Nanobody variants against Kordia ribosomal protein L29

The starting design is a nanobody (VHH) modelled against a mostly helical face of 50S ribosomal protein L29 from Kordia. All structures and binding effects here are predictions, and experiments might show something different.

Target sequence: MIKQEDIQTMGKVELRRMLFGISRKEARIVMNTVIADCRKISEVEAKKRKLILRHEVLKVLDFFGFEVE

Starting nanobody, numbered sequentially rather than by an antibody scheme: EVQLVESGGGLVQPGGSLTLSCAASGFLLSKNLVAWYRQAPGKKRELVAFISRGGEINYMDSVKGRFTISRDNAKNSVYLQMNSLRAEDTAVYYCAALIRTLDGISWGQGTLVTVSS

Predicted structure:
């Protein structure tokens, strides 16, 4: 279970480490999809971003079914 | 209107097979990341498999080698072929899509799969 206070804008590597049991490939695909959709940019452009915004982190966690308290 | 409709659920014996279908209307599945989830009674929803916009396919470890996700763009549909079914696969299966214009996950109503002797 992940605490609300630990959810903030972070690097993709940092978020990947929070995603226990999720492969690097799965995490990368979903992070870039969420970034592309939230920022209304292409997936090519999303792959170039290093930071994932707090609201995007929440969407990635929700996609993989991680509980947030 | 955006709509996802799952079908193909039913009662099946252990070791059996089923094919679930997810048909979309109001948007193109080919332009969205599409996932199958399942929720067993008394348990939290869990991700089963997904197919990216670019066609990359991923399975959770519990179903690798038994389940196959596929997409038919001409029919605007995504499928989940389930083989070697086990009692623990009993769940309501949901099709979901990450849809850019909705800024979130759009869900179907679910289709029940029961694996029982």
């Amino acid at each position: 279970m992940i605490k609300q206070e630990d959810i903030q804008t972070m690097g993709k590597v940092e978020l990947r480490r929070m995603l226990f049991g999720i492969s690097r490939k799965e995490a990368r695909i979903v992070m870039n999809t969420v970034i592309a959709d939230c920022r209304k940019i292409s997936e090519v452009e999303a792959k170039k971003r290093k930071l994932i915004l707090r609201h995007e982190v929440l969407k990635v966690l929700d996609f993989f079914g991680f509980e947030v308290e | 209107e955006v709509q996802l409709v799952e079908s193909g659920g039913g009662l099946v014996q252990p070791g059996g097979s089923l094919t679930l279908s997810c048909a979309a209307s109001g948007f193109l599945l080919s332009k969205n990341l599409v996932a199958w989830y399942r929720q067993a009674p008394g348990k939290k929803r869990e991700l089963v498999a997904f197919i990216s916009r670019g066609g990359e396919i991923n399975y959770m470890d519990s179903v690798k080698g038994r389940f196959t996700i596929s997409r038919d763009n001409a029919k605007n549909s995504v499928y989940l072929q389930m083989n070697s079914l086990r009692a623990e696969d009993t769940a309501v299966y949901y099709c979901a899509a990450l849809i850019r214009t909705l800024d979130g996950i759009s869900w179907g109503q679910g289709t029940l799969v029961t694996v029982s002797s």

The nanobody surrounds target Phe63 with Leu33, Ala35, Leu47, Phe50 and Ile105, and its Tyr37 hydrogen-bonds to that residue's backbone. Binder Arg53 and Arg100 meet an acidic patch formed by target Asp37 and Glu43. Further salt bridges join binder Lys44, Glu56 and Asp103 to target Glu67, Arg28 and Lys59, respectively. Each design is compared with its parent, the best design so far, and all substitutions are in the binder.

The first design has arginine in place of Leu98, a CDR3 residue resting on target Thr33. Predicted affinity is much higher, and this becomes the parent. Arg98 lies against target Val34 and forms a salt bridge with Asp37, which probably outweighs the loosened contact between binder Ile105 and target Phe63.

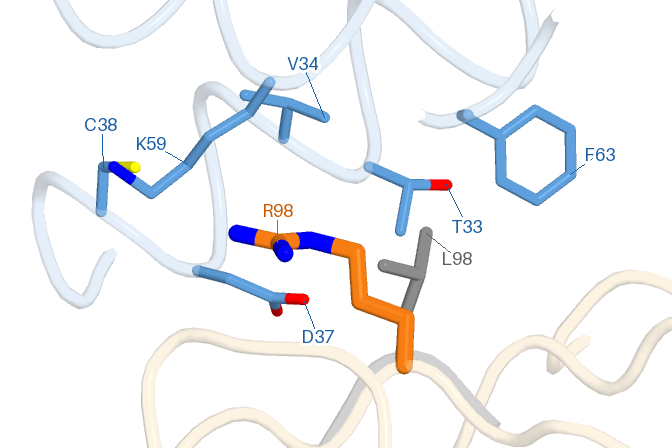
Arginine (orange) in place of Leu98 (gray), with target residues including Thr33, Val34 and Asp37 in blue. These views use one predicted model apiece and draw its polar contacts as dashes; a bond that most other predictions lack is treated as absent in the text.

Next come histidine in place of Arg53 in CDR2 and asparagine in place of Arg98. Both arginines pair with target Asp37, and Arg53 also reaches target Glu43. The design is far inferior by the score. It has no reliable modelled placement, possibly because two positive charges facing the acidic patch are gone.

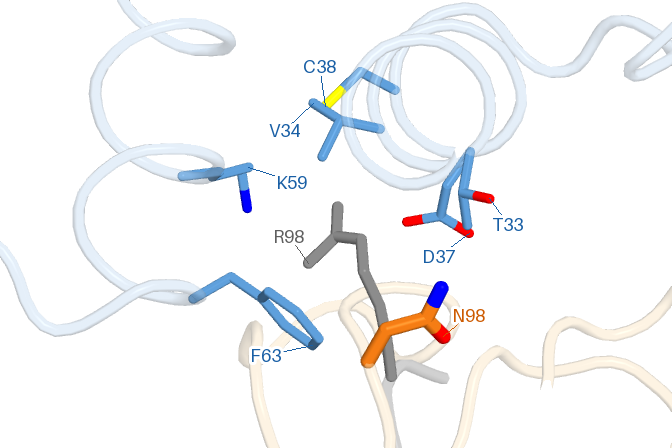
Asparagine in place of Arg98, near target Val34 and Asp37.

Tyrosine in place of Arg53 changes only the residue bridging target Asp37 and Glu43. Predicted binding is greatly reduced. The complex is uncertain, but a neutral ring cannot form those salt bridges, suggesting that this charge matters even with Arg98 present.

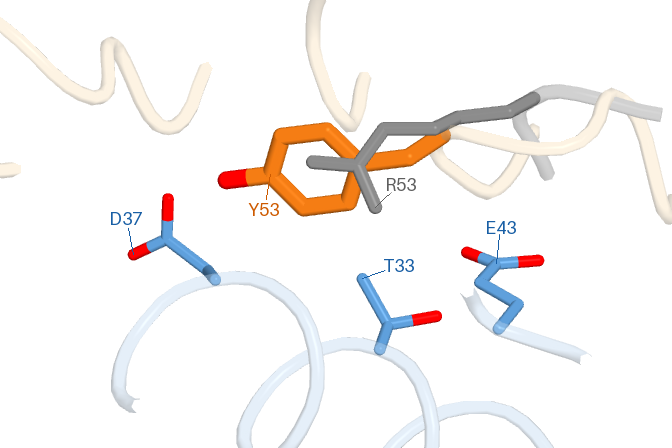
Tyrosine in place of Arg53, with target Thr33, Asp37 and Glu43.

Another design combines aspartate in place of Glu56, which lies against target Lys25 and Ile29 from CDR2, with leucine in place of Ile105, which grazes target Asp62 and Phe63 from CDR3. It is expected to be a stronger binder, and both substitutions carry forward. Asp56 keeps the same neighbours and Leu105 settles onto target Phe63, while binder Arg100 loses packing against target Asp37 but keeps its salt bridge. A better hydrophobic fit may contribute, although neither substitution is isolated.

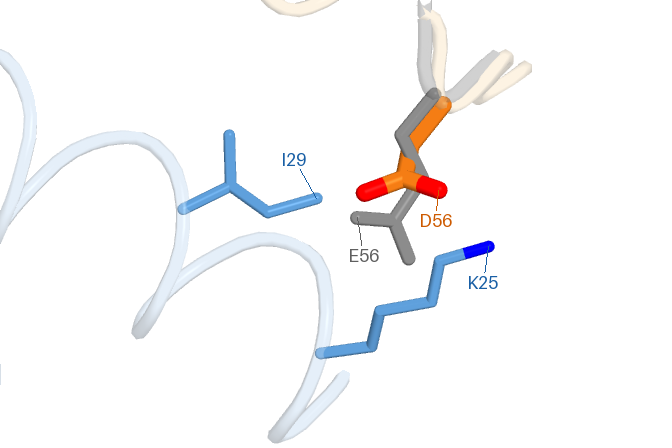
Aspartate in place of Glu56, beside target Lys25 and Ile29.

Tyrosine in place of Phe50 adds a hydroxyl to a CDR2 ring that contacts target Glu26, Val30 and Phe63. Predicted affinity is much lower. No dependable arrangement emerges, and the hydroxyl may be costly to bury in this largely nonpolar space.

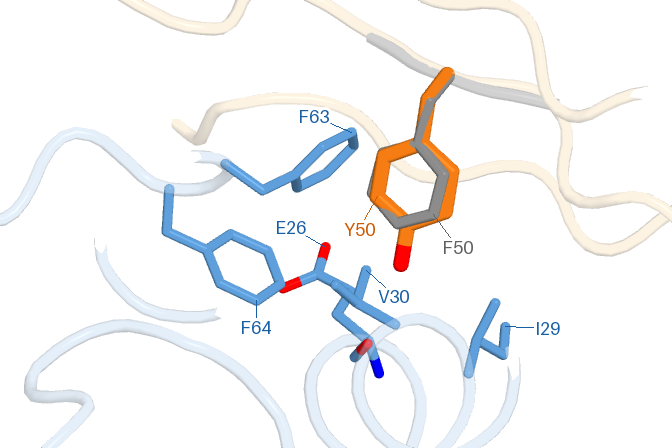
Tyrosine in place of Phe50, overlaid on the parent's pose near target Glu26, Val30 and Phe63.

With arginine in place of Ser52, a long, charged side chain enters a CDR2 position that only brushes target Ile29. The score rates this design far inferior. Its contacts cannot be assigned, though crowding is a plausible cause.

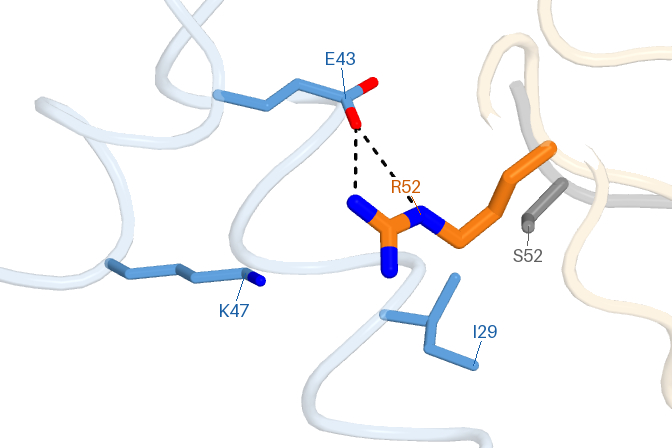
Arginine in place of Ser52, with target Ile29, Glu43 and Lys47.

Phenylalanine in place of Leu33 comes with serine in place of Tyr59. The CDR1 leucine sits against target Thr33 and Phe63, while the CDR2 tyrosine hardly reaches target Glu26. A much weaker binder is expected. The model cannot place it with confidence; the ring may be too bulky at position 33, but either substitution could be responsible.

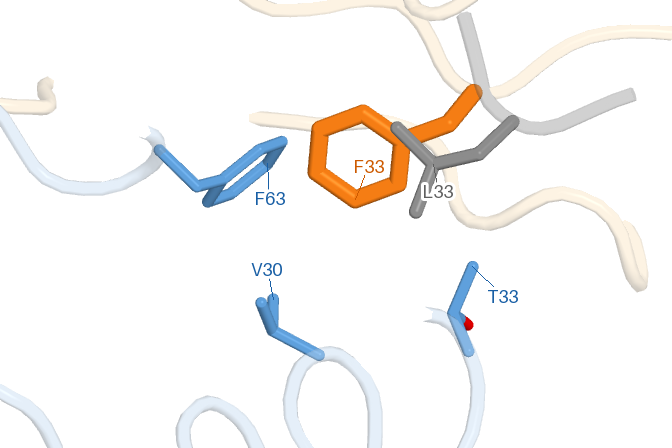
Phenylalanine in place of Leu33, near target Val30, Thr33 and Phe63.

Serine in place of Asp56 shortens and neutralizes the side chain beside target Lys25 and Ile29. Predicted binding is sharply reduced, with no trustworthy geometry. A negative charge near the lysine may help, although the parent's packing contacts alone do not explain so large an effect.

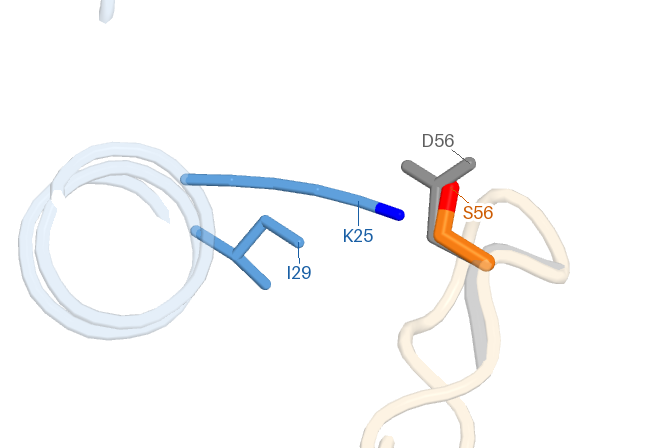
Serine in place of Asp56, overlaid on the parent's pose beside target Lys25 and Ile29.

In CDR3, lysine in place of Arg98 is paired with tyrosine in place of Arg100. Both arginines form salt bridges with target Asp37, and Arg100 also hydrogen-bonds to the target backbone at Ala36 and Ile41. Predicted affinity is far lower. Both new residues touch target Asp37, and Tyr100 leans on target Lys40 and hydrogen-bonds to its backbone. These contacts apparently fail to make up for the lost salt bridges.

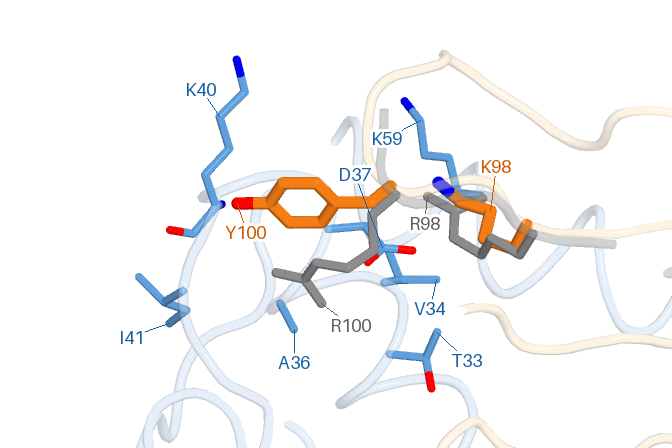
Lysine in place of Arg98 and tyrosine in place of Arg100, around target Asp37, Lys40 and Ile41.

Serine in place of Leu33 puts a small polar group where leucine meets target Thr33 and Phe63. By the score, the result is greatly inferior. Its placement is unresolved, and the likely cost is lost hydrophobic cover over the target ring.

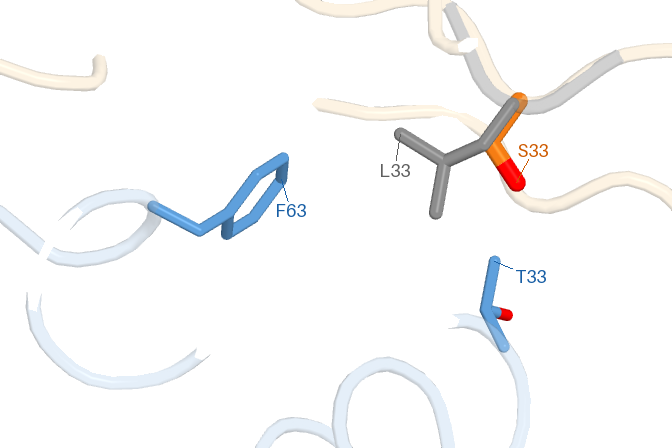
Serine in place of Leu33, overlaid on the parent's pose with target Thr33 and Phe63.

Arginine in place of Ser52, at the edge of target Ile29, now accompanies isoleucine in place of Leu105, which rests on target Phe63. This is expected to be a far weaker binder, and its contacts are uncertain. Arg52 alone already causes a large predicted loss, so little can be inferred about position 105.

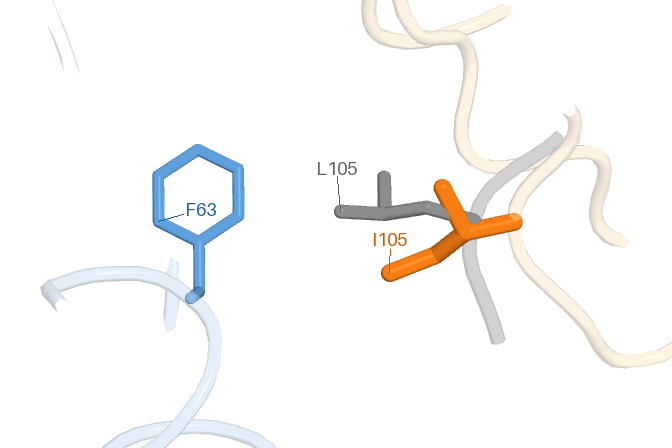
Isoleucine in place of Leu105, overlaid on the parent's pose beside target Phe63.

The next design has phenylalanine in place of Ala35, a CDR1 contact of target Phe63, and histidine in place of Arg98, which meets target Val34 and Asp37. Predicted binding is heavily reduced. No convincing complex results; crowding at position 35 and loss of charge at position 98 are both possible causes.

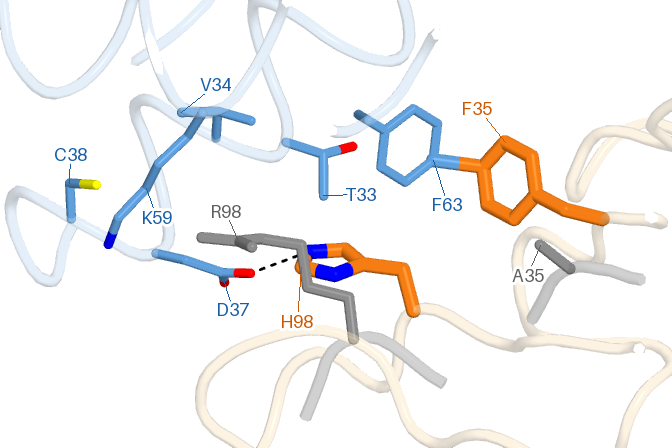
Phenylalanine in place of Ala35 and histidine in place of Arg98, with target Val34, Asp37 and Phe63.

Serine in place of Asp56, next to target Lys25 and Ile29, is combined with aspartate in place of Asn58, a CDR2 residue against target Glu26. Predicted affinity is much lower, and the binding geometry is unclear. Asp58 might repel the glutamate, but Ser56 alone is enough for a large loss.

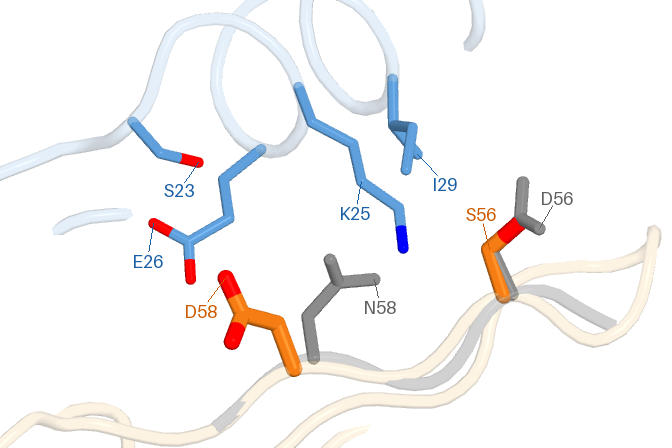
Serine in place of Asp56 and aspartate in place of Asn58, overlaid on the parent's pose near target Lys25, Glu26 and Ile29.

Within CDR2, asparagine in place of Phe50 is joined by leucine in place of Ser52. The phenylalanine rests against target Glu26, Val30 and Phe63, while the serine just reaches target Ile29. This design is far inferior by the score, and how it sits on the target is uncertain. Losing the ring probably removes nonpolar packing, and the larger residue at position 52 may add crowding, but the two effects cannot be separated.

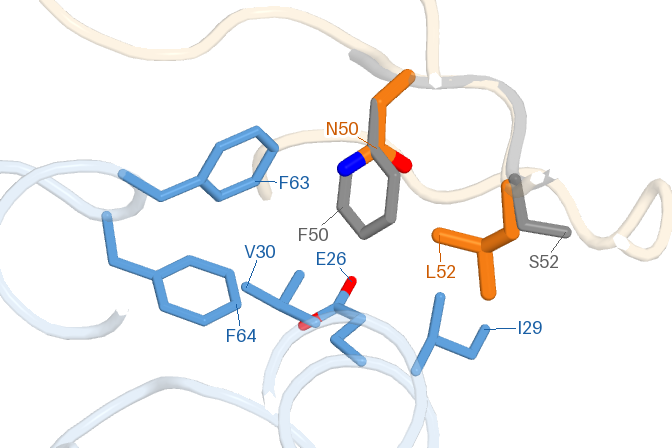
Asparagine in place of Phe50 and leucine in place of Ser52, overlaid on the parent's pose near target Glu26, Ile29, Val30 and Phe63.

Isoleucine in place of Tyr59 comes with lysine in place of Arg100. The tyrosine skims target Glu26, while the arginine engages target Asp37 and the backbone of Ala36 and Ile41. The design is superior by the score and becomes the parent. Ile59 remains peripheral, Lys100 only grazes target Asp37 and Ile41, and binder Phe50 gains contact with target Phe64. That added packing may help, but with polar bonds lost, the contacts do not clearly explain the gain or assign it to either substitution.

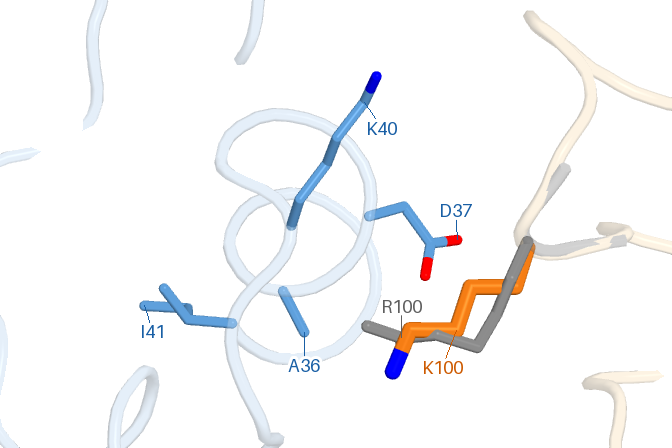
Lysine in place of Arg100, with target Ala36, Asp37, Lys40 and Ile41.

Histidine in place of Asn58, which touches target Glu26, is paired with leucine in place of Asp103, the CDR3 partner of target Lys59. Predicted binding is greatly reduced. The new contacts cannot be read reliably. Leucine cannot keep the salt bridge and histidine may fit poorly, so either could account for the loss.

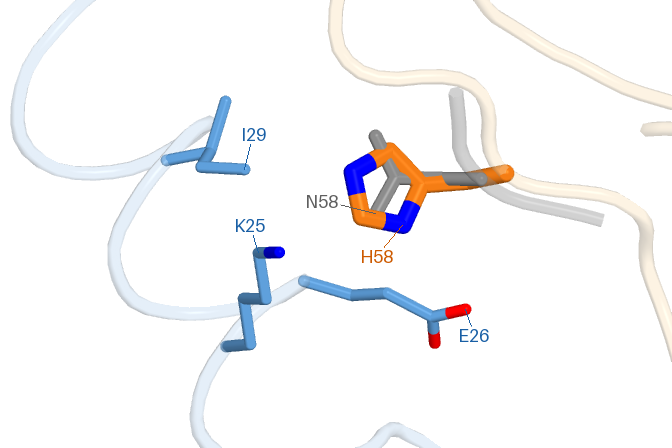
Histidine in place of Asn58, near target Lys25, Glu26 and Ile29.

The best design overall carries Asp56, Ile59, Arg98, Lys100 and Leu105. Its predicted affinity is much higher than that of the start, and its interface is modelled with confidence.

Final sequence: EVQLVESGGGLVQPGGSLTLSCAASGFLLSKNLVAWYRQAPGKKRELVAFISRGGDINIMDSVKGRFTISRDNAKNSVYLQMNSLRAEDTAVYYCAARIKTLDGLSWGQGTLVTVSS

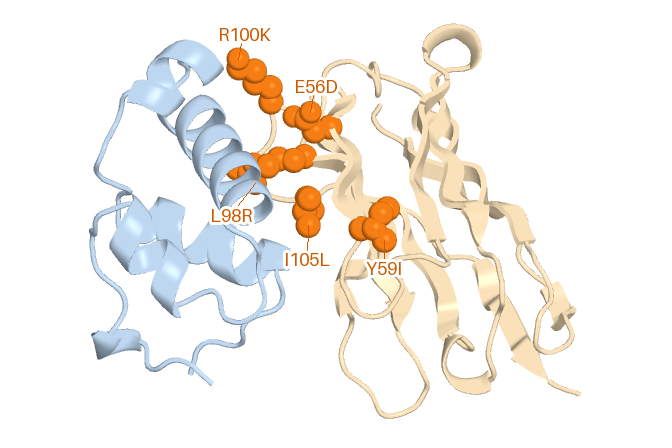
The whole final complex, with the target pale blue, the binder pale orange and side chains that differ from the start as orange spheres.

The predictions favor a close-fitting nonpolar surround for target Phe63, made of binder Leu33, a small Ala35, Leu47, Phe50 and Leu105, with Tyr37 bonding to the target backbone. They also favor arginines at binder positions 53 and 98 facing the acidic patch at target Asp37, whereas position 100 can take lysine, at least alongside Ile59. At the binder's rim, the preferred pattern is a small residue at 52, an acid at 56, asparagine at 58 and Asp103 opposite target Lys59, though the last two are only tested in combinations. The changes to avoid, by these predictions, are added polarity or bulk around target Phe63, a long side chain at binder position 52, and loss of charge at binder positions 53, 56 or 98.